A glutamate sits on a strand of the Fe/S biogenesis protein NfuA from Succinivibrionaceae, a charged residue in a site rich in aromatic and aliphatic side chains. This site is the target of a 93-residue minibinder. Every structure and binding outcome here comes from computation rather than experiment.

Target sequence: MIKITPKAEEYFVQLLKTQAPETKIRVFVSNPGTPGVECGILYCPKNSVTGSDDIFNYNGFDVVIDVSSQPYLEGAVIDFKTNSENKSTLTFKAPNLKKSMLDENASLYDRLELFFRTTVNPSLAAHGGVAKLISVSEDGVVKVSFEGGCKGCSMVNITLSEGIEANLKQAFPGMIKEVIDVTDHEVTDETYAK

Starting binder: QSKLRRKFIFLPRPNDDGDDDGYDIYIPVDEIVDALGGKYSEKEIAAMIYFYYRKRGSSMAQRLLNLYPEIAELESEYRRYDRLYEEFLRRRQ

Here is the predicted structure of the unmutated complex.
């Protein structure tokens, strides 16, 4: 449960007065449990709440949070203050945003394998497909293989491996050089990092 | 009302100072639009924010690009807009 201080609650109530009826506040987490984790606060129109969301009641408004994000927001505190120069600052203290299910000694391969399991492959499952992590080199070259319905798939304007590369670079900044699709290639010893 | 104000309430500011608790400092979008809107168009403000986040590898860059696809046309102005937004953030402190 996110703790929202009285000043922050008052601010959100005022903001929502200018929005369509039943508009809620969404707190989102991008790339939770990774070095690249971020969070933000959006308006949530009535019709944008999904079955993967939970709704939390506060004084005068509701907050919407995706179920998978909630463990990373445990112990979070939102406060809002305005200084003497009328500058407003939101503070968001979220001690568990970078919490990892893996210990601190886990390799990049282990962290990527978890990211594939928890983020990449759930999004591919809608197409009946799976991305398999093959190897991670010391300089950040990631080799992947696609199986099932996503074999040879592409999105508008980019390949599936290019999309995964962008996601990995956001989640693991400074750690990923490139992602290479090796679906029809033989695996070699130099591609085996673990 | 601007698309920035209608979509975003706060934008994260990356923690550059080695804060051990991992806190993000958030800037109200209304403050950004109010401070810059008298001199720059909404497209220009969105580009400033986009380039700042893109330089830092932030997922916010893609969210900005989705809202304002036309800011990709301003790539040749990257250094100017990045400098302008960095100055805004510095003066706000």
């Amino acid at each position: 449960m996110i703790k929202i201080t009285p000043k922050a609650e008052e601010y959100f109530v005022q903001l929502l007065k200018t929005q369509a009826p039943e508009t809620k506040i969404r707190v989102f987490v991008s790339n939770p449990g990774t070095p690249g984790v971020e969070c933000g606060i959006l308006y949530c129109p009535k019709n944008s709440v999904t079955g993967s969301d939970d709704i939390f009641n506060y004084n005068g408004f509701d907050v919407v949070i995706d179920v998978s994000s909630q463990p990373y927001l445990e112990g979070a505190v939102i406060d809002f203050k305005t200084n003497s120069e009328n500058k407003s600052t939101l503070t968001f203290k979220a001690p568990n945003l970078k919490k990892s299910m893996l210990d601190e000694n886990a390799s990049l391969y282990d962290r990527l394998e978890l990211f594939f399991r928890t983020t990449v492959n759930p999004s591919l499952a809608a197409h009946g497909g799976v991305a398999k992590l093959i190897s991670v080199s010391e300089d950040g070259v990631v080799k992947v293989s696609f199986e099932g319905g996503c074999k040879g798939c592409s999105m508008v304007n980019i390949t599936l491996s290019e999309g995964i590369e962008a996601n990995l670079k956001q989640a693991f900044p400074g750690m990923i050089k490139e992602v290479i699709d090796v679906t029809d290639h033989e695996v070699t010893d130099e591609t085996y990092a673990k | 009302q601007s698309k920035l104000r209608r979509k975003f309430i706060f934008l994260p500011r990356p923690n550059d100072d080695g804060d051990d608790d991992g806190y993000d400092i958030y800037i109200p979008v209304d403050e950004i639009v109010d401070a810059l809107g008298g001199k720059y168009s909404e497209k220009e403000i969105a580009a400033m924010i986009y380039f700042y986040y893109r330089k830092r590898g932030s997922s916010m860059a893609q969210r900005l690009l989705n809202l304002y696809p036309e800011i990709a046309e301003l790539e040749s102005e990257y250094r100017r807009y990045d400098r302008l937004y960095e100055e805004f953030l510095r003066r706000r402190q």

At the start, binder S58 and S59 hydrogen-bond to that glutamate, E38, while binder F8, I9, F10 and Y26 cover hydrophobic target residues. Each design makes replacements in the parent sequence, meaning the best binder so far.

## Design 1: Two lysines

What do D30→K in the binder's second helix and S58→K in a loop do?

Result: Predicted affinity is about the same, and the parent sequence stays. K58 rests against target E38 without serine's hydrogen bond, and K30 loses a faint contact with target L15. Binder E31 gains hydrogen bonds to target S88, which may compensate.

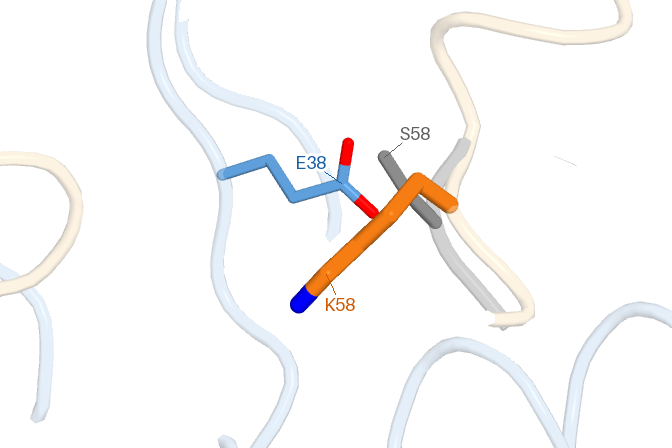
S58→K beside target E38, with the old side chain gray, the new one orange and target residues blue. In every panel, a dashed line is a polar contact in that particular model; the text counts only contacts that most of the models share.

## Design 2: Two tryptophans

How does the binder's second strand respond to Y23→W and D24→W?

Result: The modelled interaction is essentially unchanged, so neither is kept. Y23 lay against target K93, whereas both tryptophans only skim the target strand from L90 to K93. The larger rings apparently find no pocket to fill.

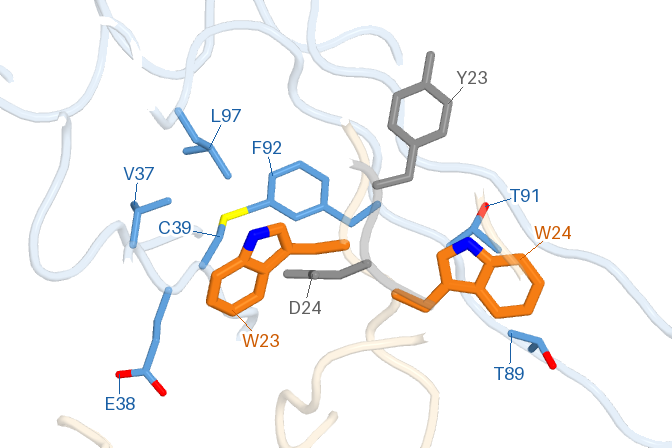
Y23→W and D24→W, with target residues including C39, T91 and F92.

## Design 3: Arginine to lysine

Does R6→K in the binder's first helix matter?

Result: Expected affinity holds steady, and R6 stays. Arginine grazes target Y43, and lysine grazes Y43 and Q19, as might be expected of a peripheral position that keeps its charge.

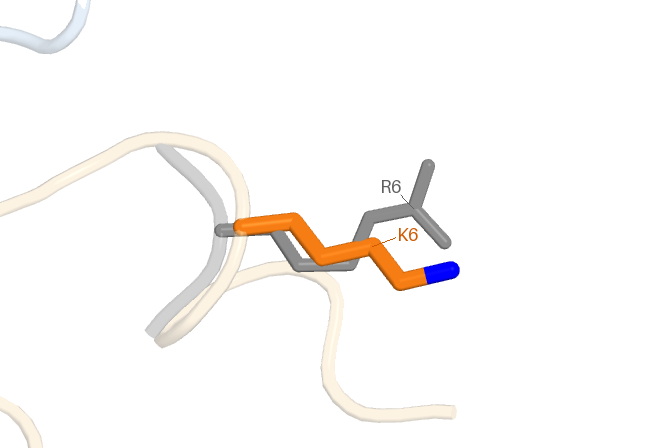
R6→K, with no target residue near enough to draw.

## Design 4: An amide and a hydroxyl

What follows from R5→Q in the binder's first helix and F10→Y in its first strand?

Result: The pair is expected to reduce affinity and is dropped. Position 5 brushes target Y43 either way. F10 nestles among target Y11, F12, I41 and L90; tyrosine adds a hydrogen bond to the L90 backbone but loses F12 and I41. A hydroxyl probably suits this hydrophobic pocket poorly, although it is not tested alone.

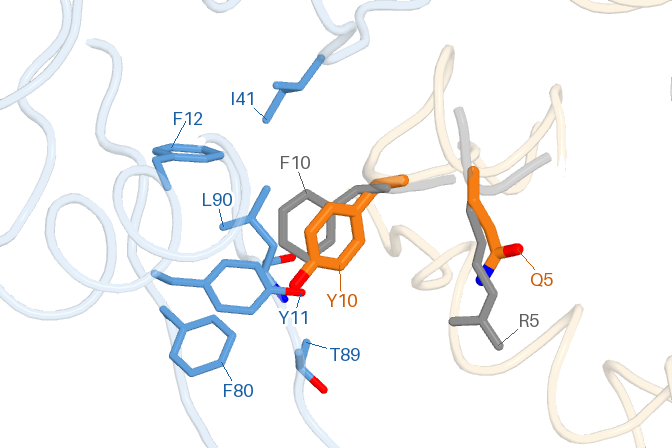
F10→Y and R5→Q, with target residues including Y11, F12, I41 and L90.

## Design 5: Methionine and alanine

How do E31→M in the binder's second helix and S58→A in its loop fare?

Result: The modelled interaction gets weaker, and the parent sequence stands. Alanine lacks the hydroxyl that bonded to target E38, and methionine gives up light contacts with target K87 and S88. Either loss could contribute.

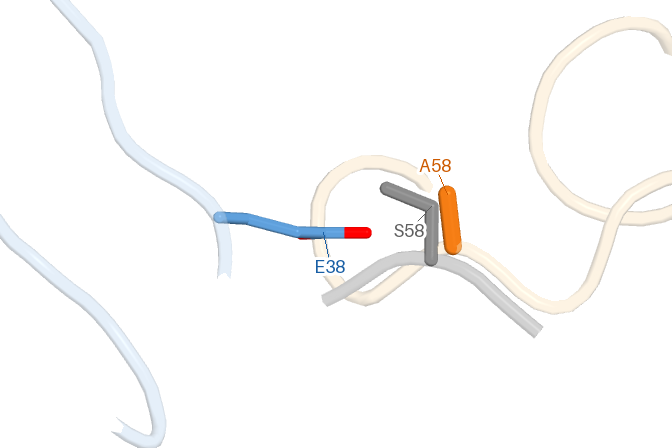
S58→A beside target E38.

## Design 6: Positions 23 and 63

What happens with Y23→F in the binder's second strand and R63→N in its fourth helix?

Result: Predicted affinity falls, so both are discarded. In the parent sequence, Y23 leans on target K93 and R63 on target F28. The variant cannot be placed reliably, leaving the fate of those contacts unknown.

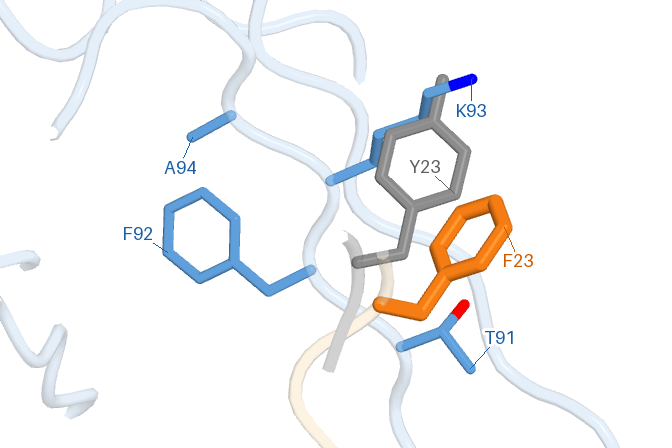
Y23→F with target T91, F92, K93 and A94.

## Design 7: Proline and glycine

What if the binder takes P12→V in its first strand and G57→T in a loop?

Result: These replacements are expected to reduce affinity and are not kept. P12 only grazed target C39, and G57 target Q170, while the new binding arrangement is uncertain. Proline and glycine have unusual backbone preferences, so local shape may be involved.

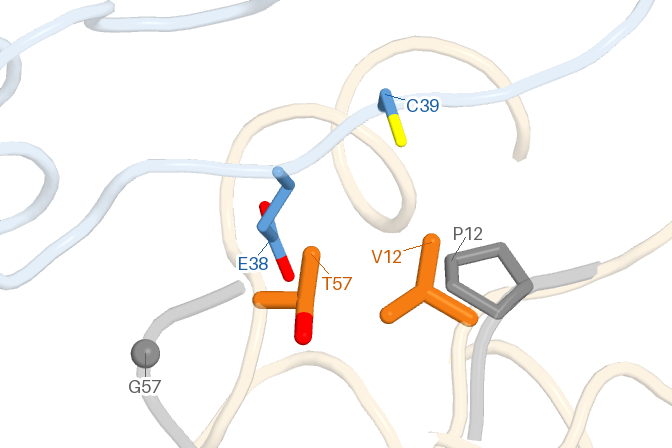
G57→T and P12→V laid onto the parent's pose, with target E38 and C39.

## Design 8: Positions 10 and 63

How does F10→Y behave alongside R63→P in the binder's fourth helix?

Result: The modelled interaction gets much weaker, and the pair is dropped. No dependable pose shows what becomes of F10's pocket or R63's contact with target F28. Proline may disrupt the helix, adding to any cost of the tyrosine hydroxyl.

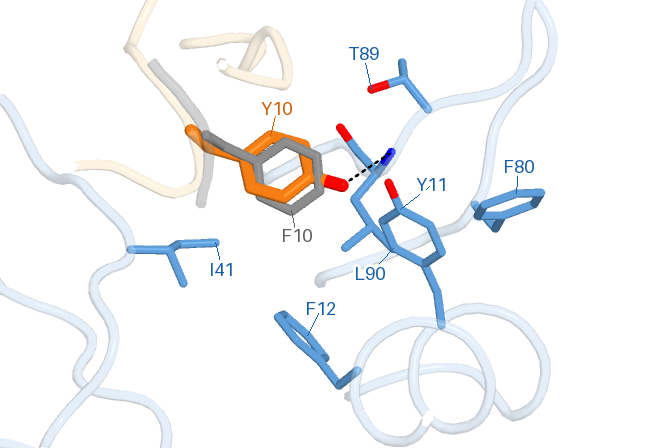
F10→Y with target residues including Y11, F12, I41 and L90.

## Design 9: Neighbouring acids

What do D30→K and E31→M do together in the binder's second helix?

Result: Expected affinity declines, and both acids stay. They made only glancing contacts, D30 with target L15 and E31 with K87 and S88. The variant's placement is unclear, so contacts do not explain the decline.

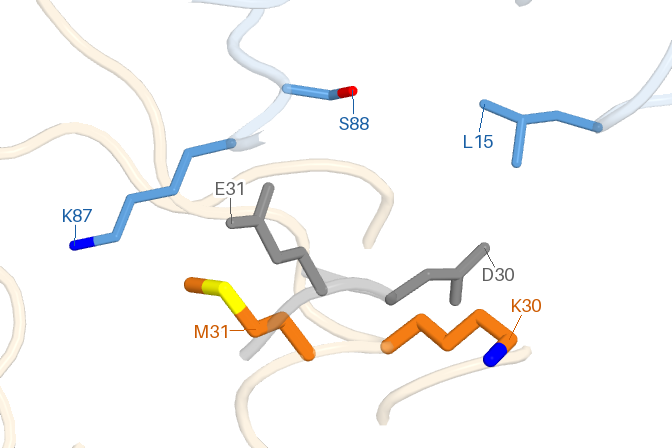
E31→M and D30→K with target L15, K87 and S88.

## Design 10: Two loop positions

What is the effect of F8→V and S58→F, both in binder loops?

Result: The pair is expected to enhance affinity, and this becomes the parent sequence. Locally, contacts thin out: V8 leaves target L42 and just reaches Y43, while F58 skims target E38 and Q170 without a hydrogen bond. Elsewhere, binder P28 settles against target Y11 and binder E31 hydrogen-bonds to target S88, so the benefit may be indirect.

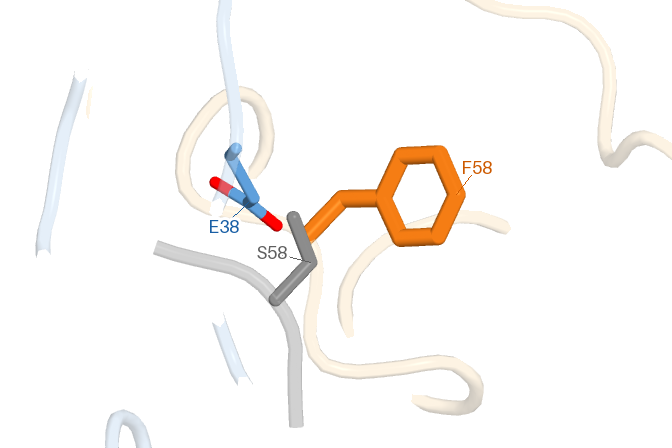
S58→F beside target E38.

## Design 11: Two asparagines

How do Y23→N in the binder's second strand and E31→N in its second helix fare?

Result: The modelled interaction gets weaker, and neither is carried forward. N23 still contacts target T91 and K93, but the shorter N31 loses the hydrogen bonds to target S88. Binder P28 and R92 also release target Y11 and K87, respectively. New backbone bonds from binder I9 and F10 to target I41 apparently cannot offset this.

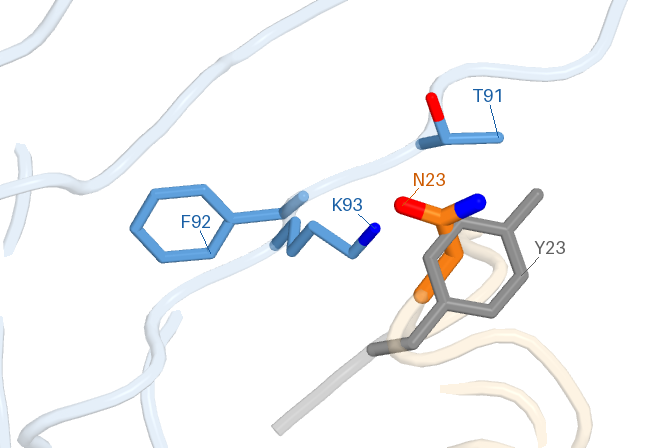
Y23→N with target T91, F92 and K93.

## Design 12: Arginine to methionine

What does R63→M alone do in the binder's fourth helix?

Result: It is expected to reduce affinity, so R63 stays. Both side chains lie against target F28 and L42, so contacts offer no explanation. Arginine's charge may contribute something that methionine cannot.

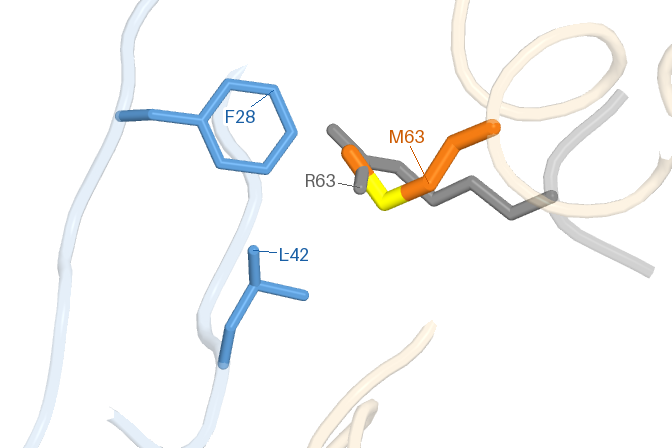
R63→M with target F28 and L42.

## Design 13: Positions 8 and 9

What happens when V8→F restores the binder's loop phenylalanine and I9→A shortens its neighbour?

Result: The modelled interaction gets stronger, giving a new parent sequence. F8 regains target L42. Where I9 pressed on target I41, L42 and Y43, A9 keeps Y43 and forms a backbone hydrogen bond with I41. Binder K7 also pairs with the Y43 backbone, although binder E31 loses target S88. A smaller side chain plausibly lets the backbones approach.

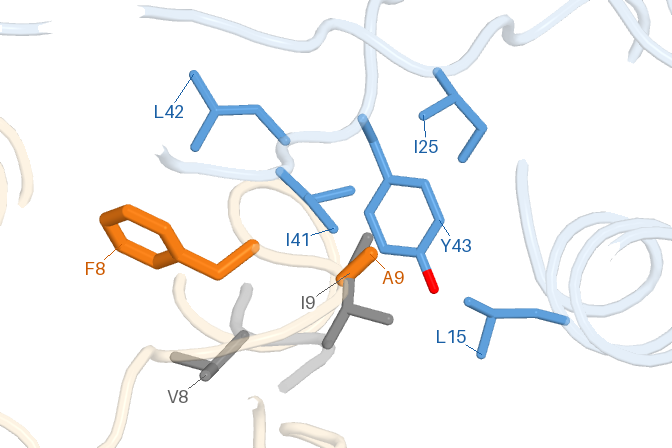
I9→A and V8→F, with target residues including I41, L42 and Y43.

## Design 14: Position 58

What does returning the binder's loop serine with F58→S do?

Result: This replacement is expected to enhance affinity and joins the parent sequence. Phenylalanine rested against target E38, whereas serine hydrogen-bonds to it, likely a better match for a carboxylate. Binder E31 recovers target S88, though binder M60 loses its backbone bond to E38.

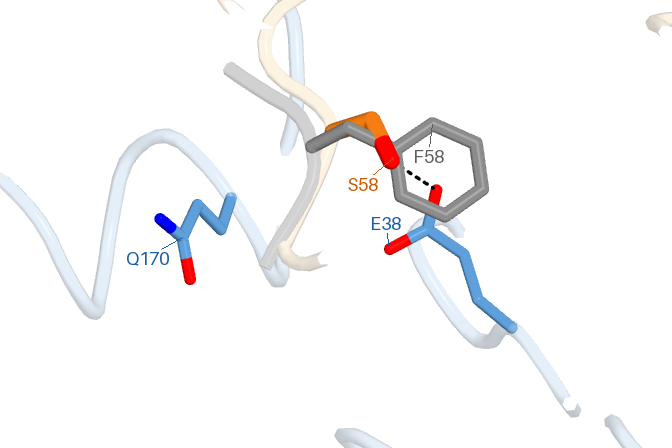
F58→S with target E38 and Q170.

## Design 15: Leucine to isoleucine

Does L11→I in the binder's first strand matter?

Result: Predicted affinity drops sharply, and L11 stays. Neither side chain makes lasting contact with the target, yet the backbone bond between binder A9 and target I41 disappears. Isoleucine branches nearer the backbone and may distort this segment.

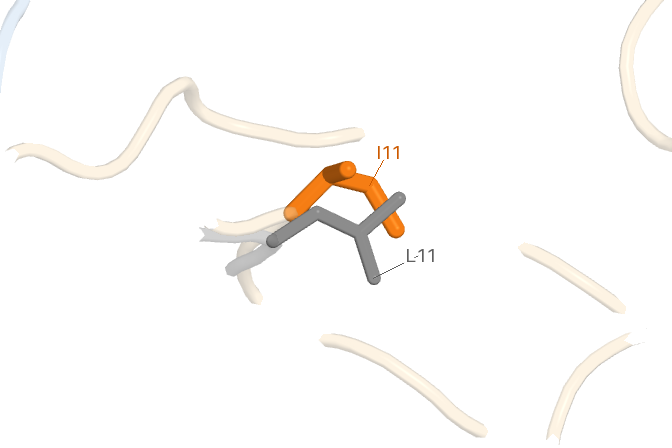
L11→I, with no target residue near enough to draw.

## What this target wants

The best binder overall is design 14: QSKLRRKFAFLPRPNDDGDDDGYDIYIPVDEIVDALGGKYSEKEIAAMIYFYYRKRGSSMAQRLLNLYPEIAELESEYRRYDRLYEEFLRRRQ

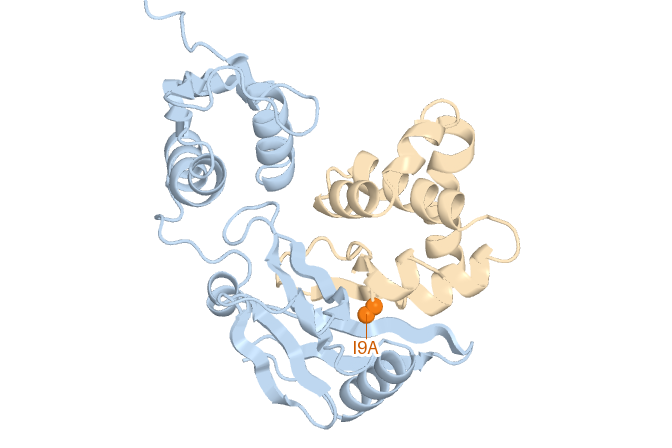
The final complex, with the target pale blue, the binder pale orange and the side chain changed by I9→A as orange spheres.

Because positions 8 and 58 revert, I9→A is the only difference from the start, and it is expected to enhance affinity greatly.

The predictions favor a small side chain at binder position 9, with the backbones of A9 and K7 pairing with target I41 and Y43. Aromatic residues supply much of the packing: F8 on target L42, F10 in the pocket around target F12, and Y26, never varied, against target C39, L90 and F92. In the best modelled complex, serines at 58 and 59 hydrogen-bond to target E38, glutamate at 31 reaches target S88, and arginine at 63 lies on target F28.

The predictions disfavor methionine at 63 and especially isoleucine at 11. Tyrosine at 10, proline or asparagine at 63, and methionine or asparagine at 31 also look worth avoiding, though each appears only alongside another replacement.